Shaping a nanobody against an ABM domain-containing protein

A glutamate on one of the target's helices stands out at this site, because the starting nanobody reaches it with both side chains and backbone. The target is an ABM domain-containing protein from Pseudomonadota. Every structure and binding effect described here is predicted by computation, not measured.

Target sequence: MYVVTVEFVIKPSHLVAFLDAILENAESSLKEEPDCVHFDVCQSHEQPTHFFLYELYNSEMAFQEHLESKHYLEFIQTVGDWVESKEVKVWQRC

Starting nanobody: DVQLVESGGGLVQPGGSLRLSCAASESYFRPHENAWYRQGPGEQRELVAVITRRGASRYADSVKGRFTISRDNAKNMVYLLMSNLRPEDTAVYYCNRFVSKPWGQGTQVTVSS

The two are predicted to dock like this:
Amino acid sequence: MYVVTVEFVIKPSHLVAFLDAILENAESSLKEEPDCVHFDVCQSHEQPTHFFLYELYNSEMAFQEHLESKHYLEFIQTVGDWVESKEVKVWQRC
Amino acid sequence: DVQLVESGGGLVQPGGSLRLSCAASESYFRPHENAWYRQGPGEQRELVAVITRRGASRYADSVKGRFTISRDNAKNMVYLLMSNLRPEDTAVYYCNRFVSKPWGQGTQVTVSS
């Protein structure tokens, strides 16, 4: 399986709105993408502006389809100004 | 060594047009969506437009209908066509893989009468 981890740092003034948006994106990804197997959203206890996403896809191509999806594009348009930084890493599940 | 190069900025009158260009390696572009951002004087950086590898695009409300993001995958180029420019569009424009480090130097667009 193709694993994607994402770390977000969010502007403090937009935390609640970001959380709503990312949870909606996670729900849509699981419901609308048959090859999106898992999508966790985690917020740091010590740094509430920091989020960690753990995503599983059946393949790299499935992740590329995620990036082309309507719900993903709406998400990045919504949060684009709220994000201070984003880091994406890819892994293979053992 | 991959470098992101923004170009095409300049001084224009209100109502004018410019086309910005972003050049990078295929490996920088292919696995990711690409975006244009801008930062005006004393302002925070804001998302202007985003485009996927297959060409699907989204725009900030402030530029919708005036700006067009496009890409040429054969040339590894991303473009921003800006039309009907306004003084509030004055900013340094940056090309990026959606809020990814590092950022380029950007290209200055100045709209003044």

Numbering runs sequentially along each chain, not by an antibody scheme. The glutamate is target Glu68, held by the nanobody's CDR2 loop. Nanobody Glu33 hydrogen-bonds to target Tyr72, Val50 and Phe98 rest on target Ile76, and CDR3 pairs with the strand at target Lys86. Below, residues numbered 60 to 88 are the target's, and all substitutions are in the nanobody. Each mutant is built on and compared with the baseline, the best design so far.

Problem: What happens when CDR2 takes Arg54 to Asn and Arg58 to Asn?

Solution: The mutant comes out far behind in the prediction and cannot be placed reliably. Arg54 forms a salt bridge with target Glu65 and holds Glu68, while Arg58 lies against Leu73 and Gln77. Asparagine is shorter and uncharged, but either substitution could be responsible. The starting design remains the baseline.

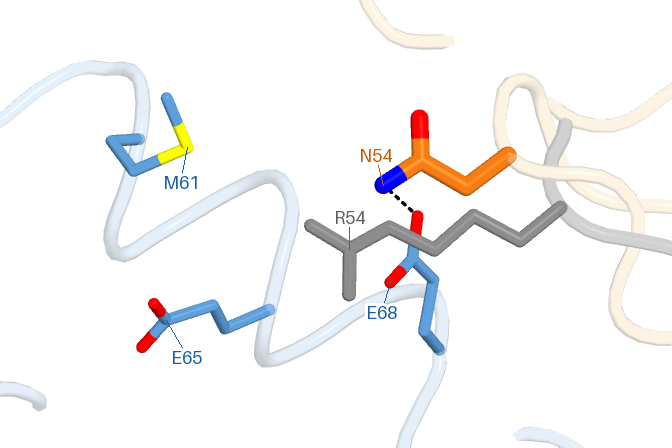
Arg54 to Asn near target Met61, Glu65 and Glu68, with the old side chain gray, the new one orange and target residues blue. Throughout, dashed lines are the polar contacts of just the one model drawn; the discussion ignores those that don't recur across predictions.

Problem: How does CDR2 fare with Thr52 to Asn and Arg58 to Lys?

Solution: The pair is predicted to impair binding greatly, and it is dropped. Thr52 hydrogen-bonds to target Glu68 and touches Leu73. The larger asparagine may fit poorly there, but without a dependable model its effect cannot be separated from the lysine's.

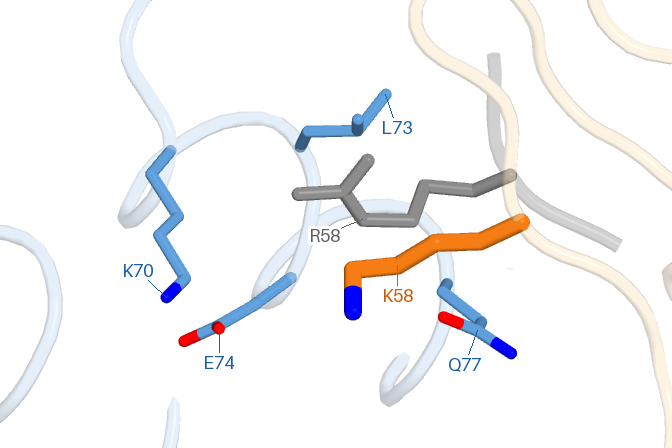
Arg58 to Lys near target Leu73, Glu74 and Gln77.

Problem: What follows from Thr52 to Ala and Arg53 to Pro, both in CDR2?

Solution: This mutant comes out far ahead in the prediction. Ala52 gives up threonine's hydrogen bond but stays against target Glu68. Pro53 trades a backbone hydrogen bond to Glu68 for contact with Gln64 and Leu67, and Pro31 in CDR1 settles against Glu60, Phe63 and Gln64. A compact, stiffer loop may sit better on the helix, though the credit belongs to the pair. Both substitutions enter the baseline.

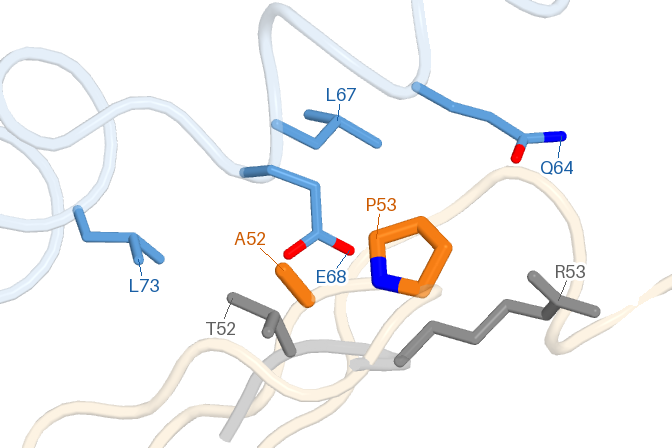
Thr52 to Ala and Arg53 to Pro near target Gln64, Leu67, Glu68 and Leu73.

Problem: What is the effect of Gly55 to Phe in CDR2 with Ser100 to Trp in CDR3?

Solution: Predicted binding stays about level, so the baseline stands. Phe55, like the glycine, only grazes target Glu68. Trp100 replaces a hydrogen bond to the Lys86 backbone with contacts to Glu87 and Val88. Arg58 gains a salt bridge with target Glu74 while Val99 leaves Ser85, so gains and losses may cancel.

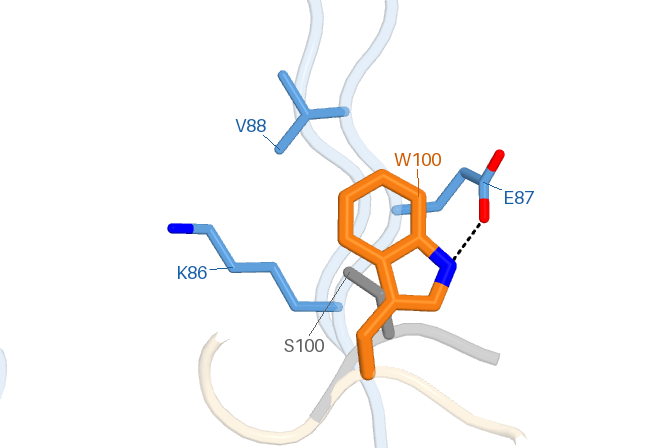
Ser100 to Trp near target Lys86, Glu87 and Val88.

Problem: What does Ala52 to Arg do in CDR2?

Solution: It is predicted to impair binding severely and is discarded. Alanine sits directly against target Glu68, whereas the arginine mutant has no reliable placement. A positive charge beside a glutamate looks attractive, but there is probably too little room for so long a side chain.

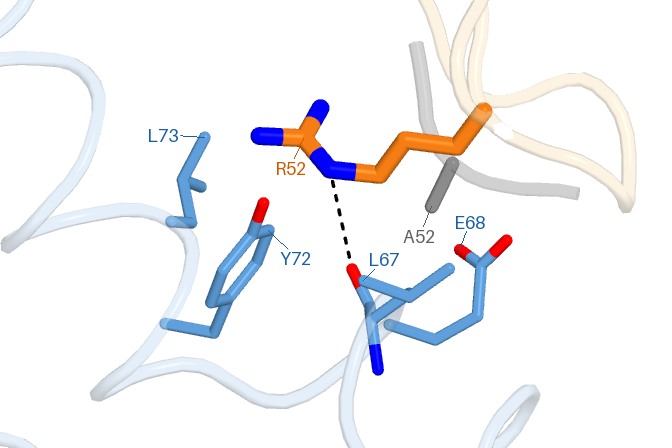
Ala52 to Arg near target Leu67, Glu68, Tyr72 and Leu73.

Problem: How do Pro53 to Ser and Ala56 to Ser affect CDR2?

Solution: The prediction puts this mutant far behind, with no trustworthy complex, and the baseline holds. Pro53 rests on target Gln64 and Leu67, and Ala56 touches Glu68 and hydrogen-bonds to it through the backbone. The serines may loosen the loop or put hydroxyls where nonpolar contact suits better.

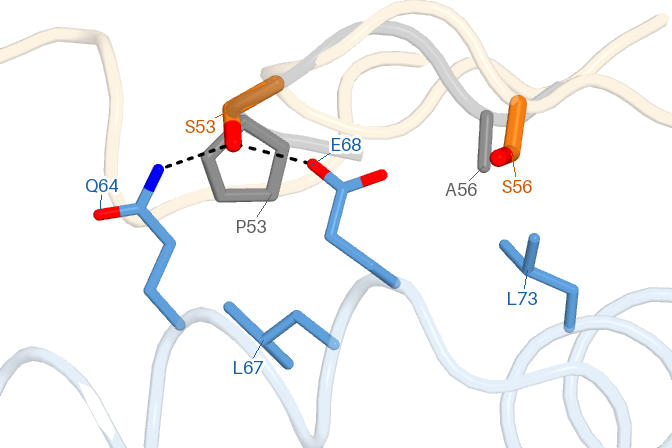
Pro53 to Ser and Ala56 to Ser near target Gln64, Leu67, Glu68 and Leu73.

Problem: What comes of Arg58 to Asn in CDR2 with Val99 to Gly in CDR3?

Solution: Together they are predicted to improve binding, and both join the baseline. Asn58 keeps target Leu73 but releases Gln77. Gly99 only skims the strand, losing valine's side-chain contacts and its backbone hydrogen bond with Lys86. Nanobody Leu47 and Val50 gain contact with target Gln77 and Leu73, respectively, which suggests a reseating, although the contacts do not clearly explain the gain.

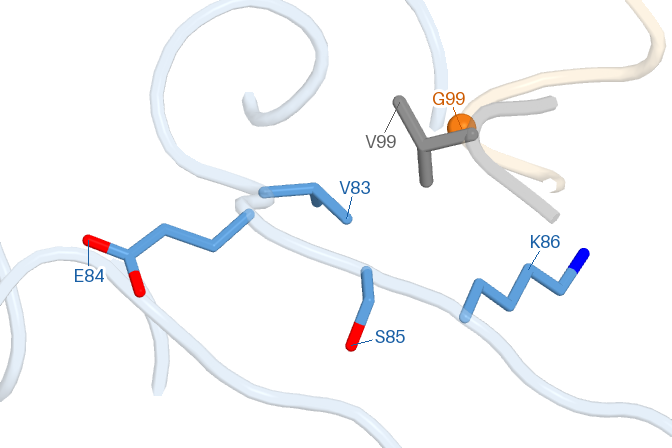
Val99 to Gly near target Val83, Glu84, Ser85 and Lys86.

Problem: How does Asn58 to Lys in CDR2 compare?

Solution: Lysine comes out behind in the prediction, so asparagine stays. Both touch target Leu73. Nanobody Leu47 loses its contact with Gln77, yet Tyr59 and Gly99 gain backbone hydrogen bonds to the target. The shorter residue may simply fit better; the contacts leave the reason open.

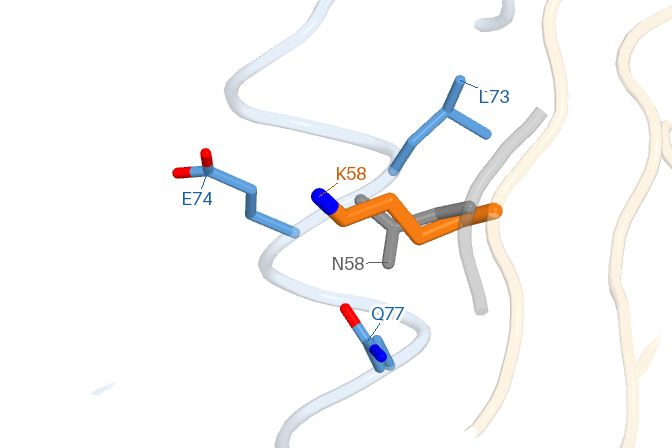
Asn58 to Lys near target Leu73, Glu74 and Gln77.

Problem: What happens with Pro31 to Ile in CDR1 and Arg54 to Ala in CDR2?

Solution: Predicted binding weakens, and neither is kept. Residue 31 meets the target only lightly in both forms. Ala54 still holds target Glu68 but loses arginine's hydrogen bond to Gln64 and salt bridge with Glu65. Losing a long, positive side chain beside this acidic helix is a plausible cause, though it is not tested alone.

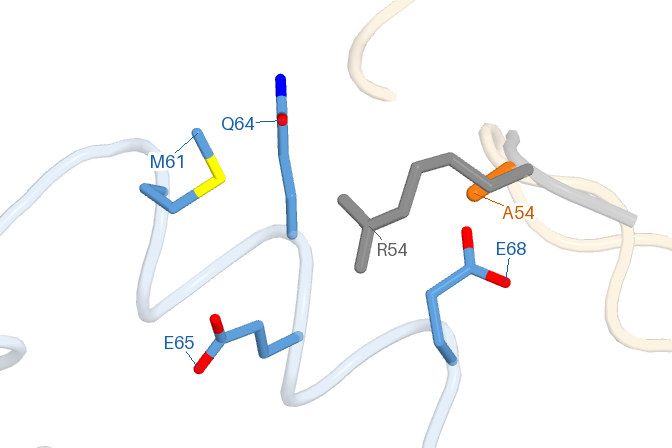
Arg54 to Ala near target Met61, Gln64, Glu65 and Glu68.

Problem: What does Phe98 to Ile do in CDR3?

Solution: It is predicted to improve binding greatly and enters the baseline. Phenylalanine touches target Ile76, Gly80 and Lys86, whereas isoleucine lies against Ile76 and Val83. The smaller, branched side chain probably fits this hydrophobic patch better. CDR2 also gains contacts, with Ala52 reaching target Leu73, the Gly55 backbone bonding to Glu68 and Asn58 touching Gln77, while Leu47 leaves Ile76 and Gly80.

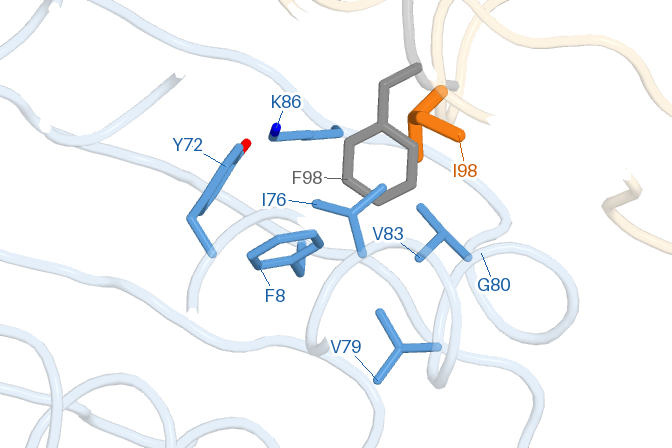
Phe98 to Ile near target Tyr72, Ile76, Gly80, Val83 and Lys86.

Problem: How does CDR2 respond to Ala52 to Trp and Arg54 to His?

Solution: The mutant falls far behind in the prediction, has no credible placement and is set aside. Ala52 nestles against target Glu68 and Leu73, and Arg54 forms salt bridges with Glu65 and Glu68. Tryptophan probably crowds the helix, as arginine seems to at 52, but the mostly uncharged histidine may contribute.

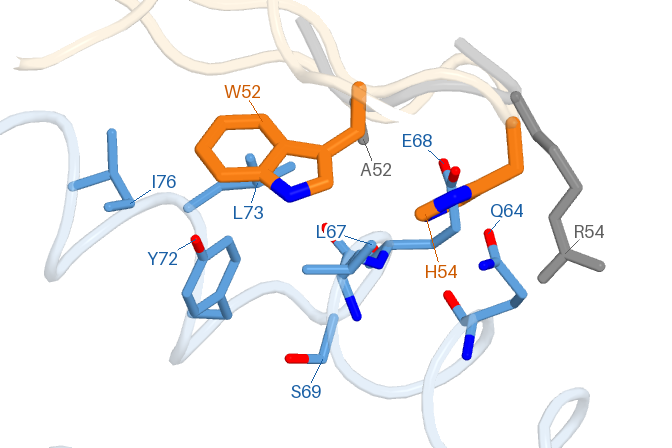
Ala52 to Trp and Arg54 to His, overlaid on the baseline's pose, near target Leu67, Glu68, Tyr72 and Leu73.

Problem: What follows from Ala56 to Ile in CDR2 and Ile98 to Leu in CDR3?

Solution: A large loss of binding is predicted, leaving the baseline as it is. Ile56 touches target Glu68 and Leu73, but both it and Gly55 lose their backbone hydrogen bonds to Glu68. Leu98 keeps Ile76 and loses Val83. Added bulk in CDR2, altered shape in CDR3 or both may be at fault.

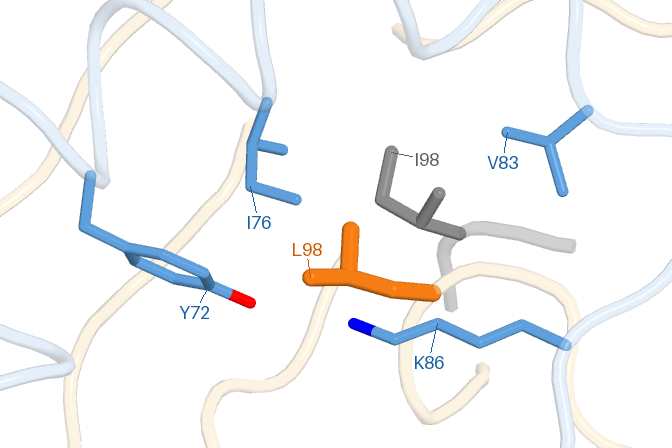
Ile98 to Leu near target Tyr72, Ile76, Val83 and Lys86.

Problem: What is the effect of Pro31 to Lys in CDR1 with Ser57 to Ala in CDR2?

Solution: The prediction is essentially unchanged, and so is the baseline. Lys31 only brushes target Glu60 and Leu67, forming no salt bridge, and residue 57 scarcely meets Leu73 in either form. Both positions appear peripheral.

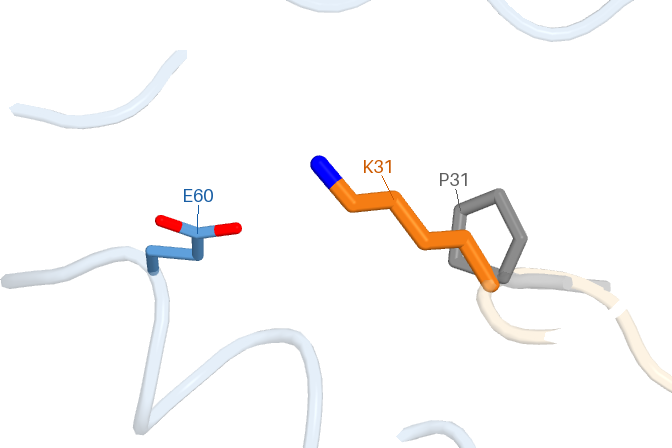
Pro31 to Lys near target Glu60.

Problem: How does Gly99 to Thr fare in CDR3?

Solution: Threonine is predicted to impair binding, so glycine stays. In this baseline, Gly99 has a backbone hydrogen bond with target Lys86. Thr99 loses it and merely skims the strand, while the hold of Arg54 and Gly55 on target Glu68 loosens. A branched side chain here may shift the whole nanobody.

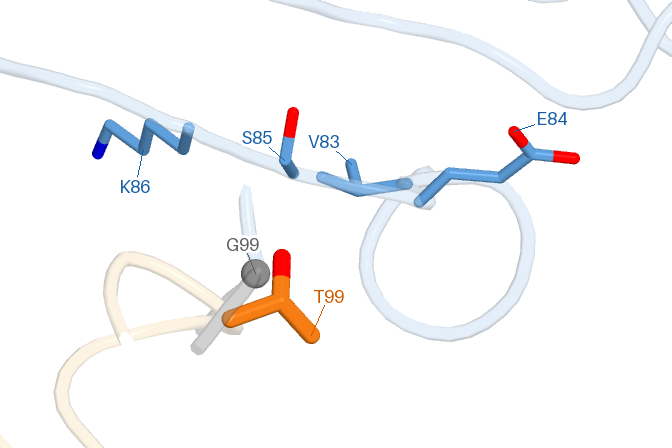
Gly99 to Thr near target Val83, Glu84, Ser85 and Lys86.

Problem: What happens when CDR2 takes Val50 to Ser and Gly55 to Ile?

Solution: This pair comes out far behind in the prediction and is dropped. Val50 covers target Leu73 and Ile76, which the small, polar serine hardly reaches, and Ile98 loses Val83. Ile55 keeps its backbone bond to Glu68. Lost hydrophobic contact is the likelier cause, though isoleucine could also strain the loop.

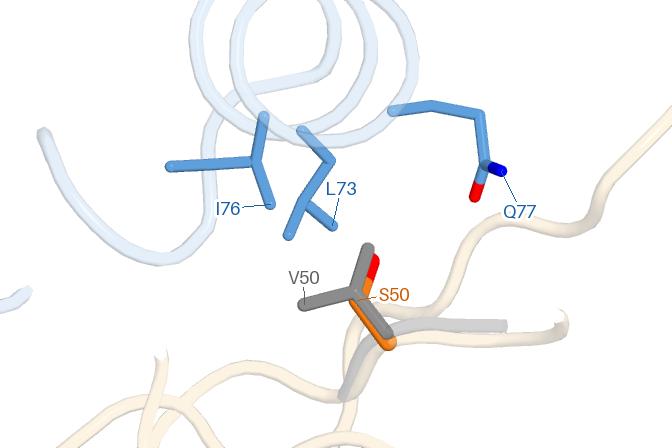
Val50 to Ser near target Leu73, Ile76 and Gln77.

Problem: What does Tyr59 to Ser do in CDR2?

Solution: It makes little difference to predicted binding, and tyrosine stays. Tyr59 only grazes target Gln77, while Ser59 makes a backbone hydrogen bond to it. The ring apparently contributes little here.

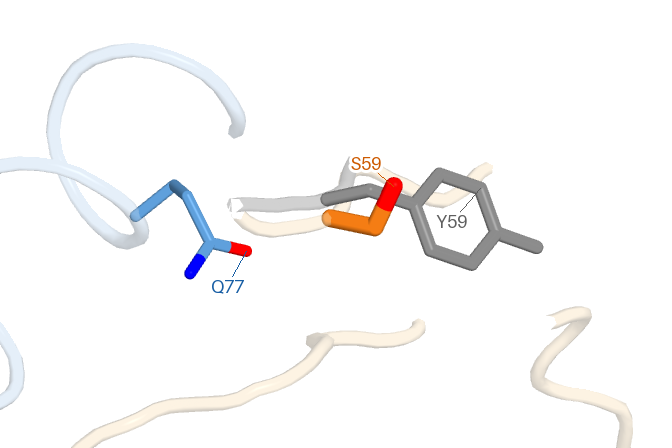
Tyr59 to Ser near target Gln77.

Problem: What comes of Ala56 to Trp in CDR2 with Gly99 to Ala in CDR3?

Solution: They are predicted to impair binding sharply, and neither is adopted. Trp56 touches target Leu73 but leaves Glu68, and Gly55 also loses its bond to that glutamate. Ala99 preserves the backbone bond with Lys86 and adds contact with Val83 and Ser85. This points toward bulk at 56, without isolating it.

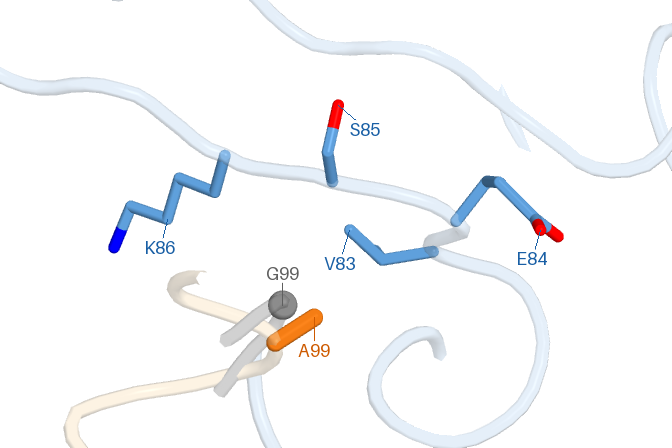
Gly99 to Ala near target Val83, Glu84, Ser85 and Lys86.

Problem: How does Arg54 to Lys in CDR2 compare?

Solution: The two finish about even in the prediction, and arginine is retained. Lys54 keeps the backbone bond and contact with target Glu68 but shows no salt bridge to Glu65 or Glu68. Those particular bridges seem dispensable, and a long, positive side chain may be enough.

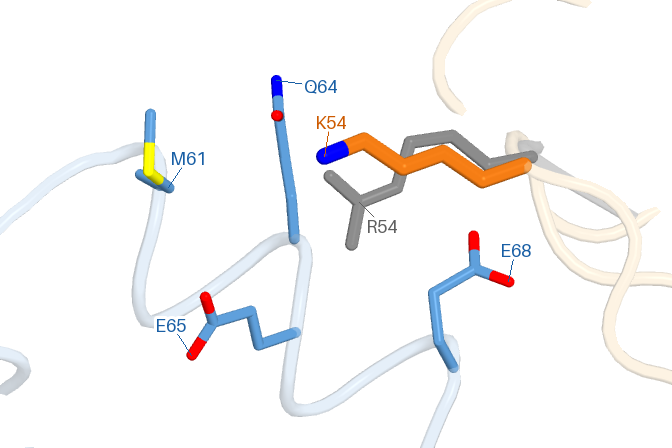
Arg54 to Lys near target Met61, Gln64, Glu65 and Glu68.

The best design overall carries Thr52 to Ala, Arg53 to Pro, Arg58 to Asn, Phe98 to Ile and Val99 to Gly. It comes out far ahead of the start in the prediction, with a confidently modelled interface.

Final nanobody: DVQLVESGGGLVQPGGSLRLSCAASESYFRPHENAWYRQGPGEQRELVAVIAPRGASNYADSVKGRFTISRDNAKNMVYLLMSNLRPEDTAVYYCNRIGSKPWGQGTQVTVSS

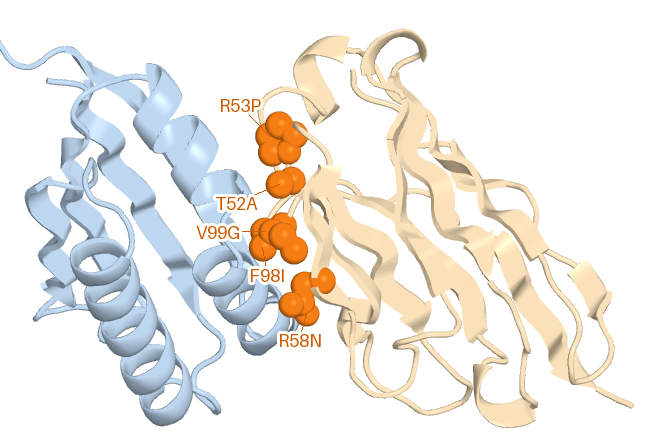
The final complex, with the target pale blue, the nanobody pale orange and side chains that differ from the start as orange spheres.

Against this target, the predictions favor a compact CDR2 that holds Glu68 through the backbone of nanobody residues 54 to 56. They favor alanine at 52 and 56, proline at 53 against target Leu67, and arginine or lysine at 54 beside the acidic helix. Val50 and Ile98 cover the target's hydrophobic Leu73, Ile76 and Val83, with Asn58 preferred over lysine alongside. Gly99 pairs with the Lys86 backbone. Nanobody Glu33, which meets target Tyr72 and Lys86, and Leu47, which meets Gln77 and Asp81, complete the interface but are never varied.

The predictions argue against arginine at 52 and threonine at 99. From paired substitutions only, they also caution against bulk at 56, serine at 50 or 53, leucine at 98 and uncharged residues at 54. Positions 31, 57 and 59 appear more forgiving.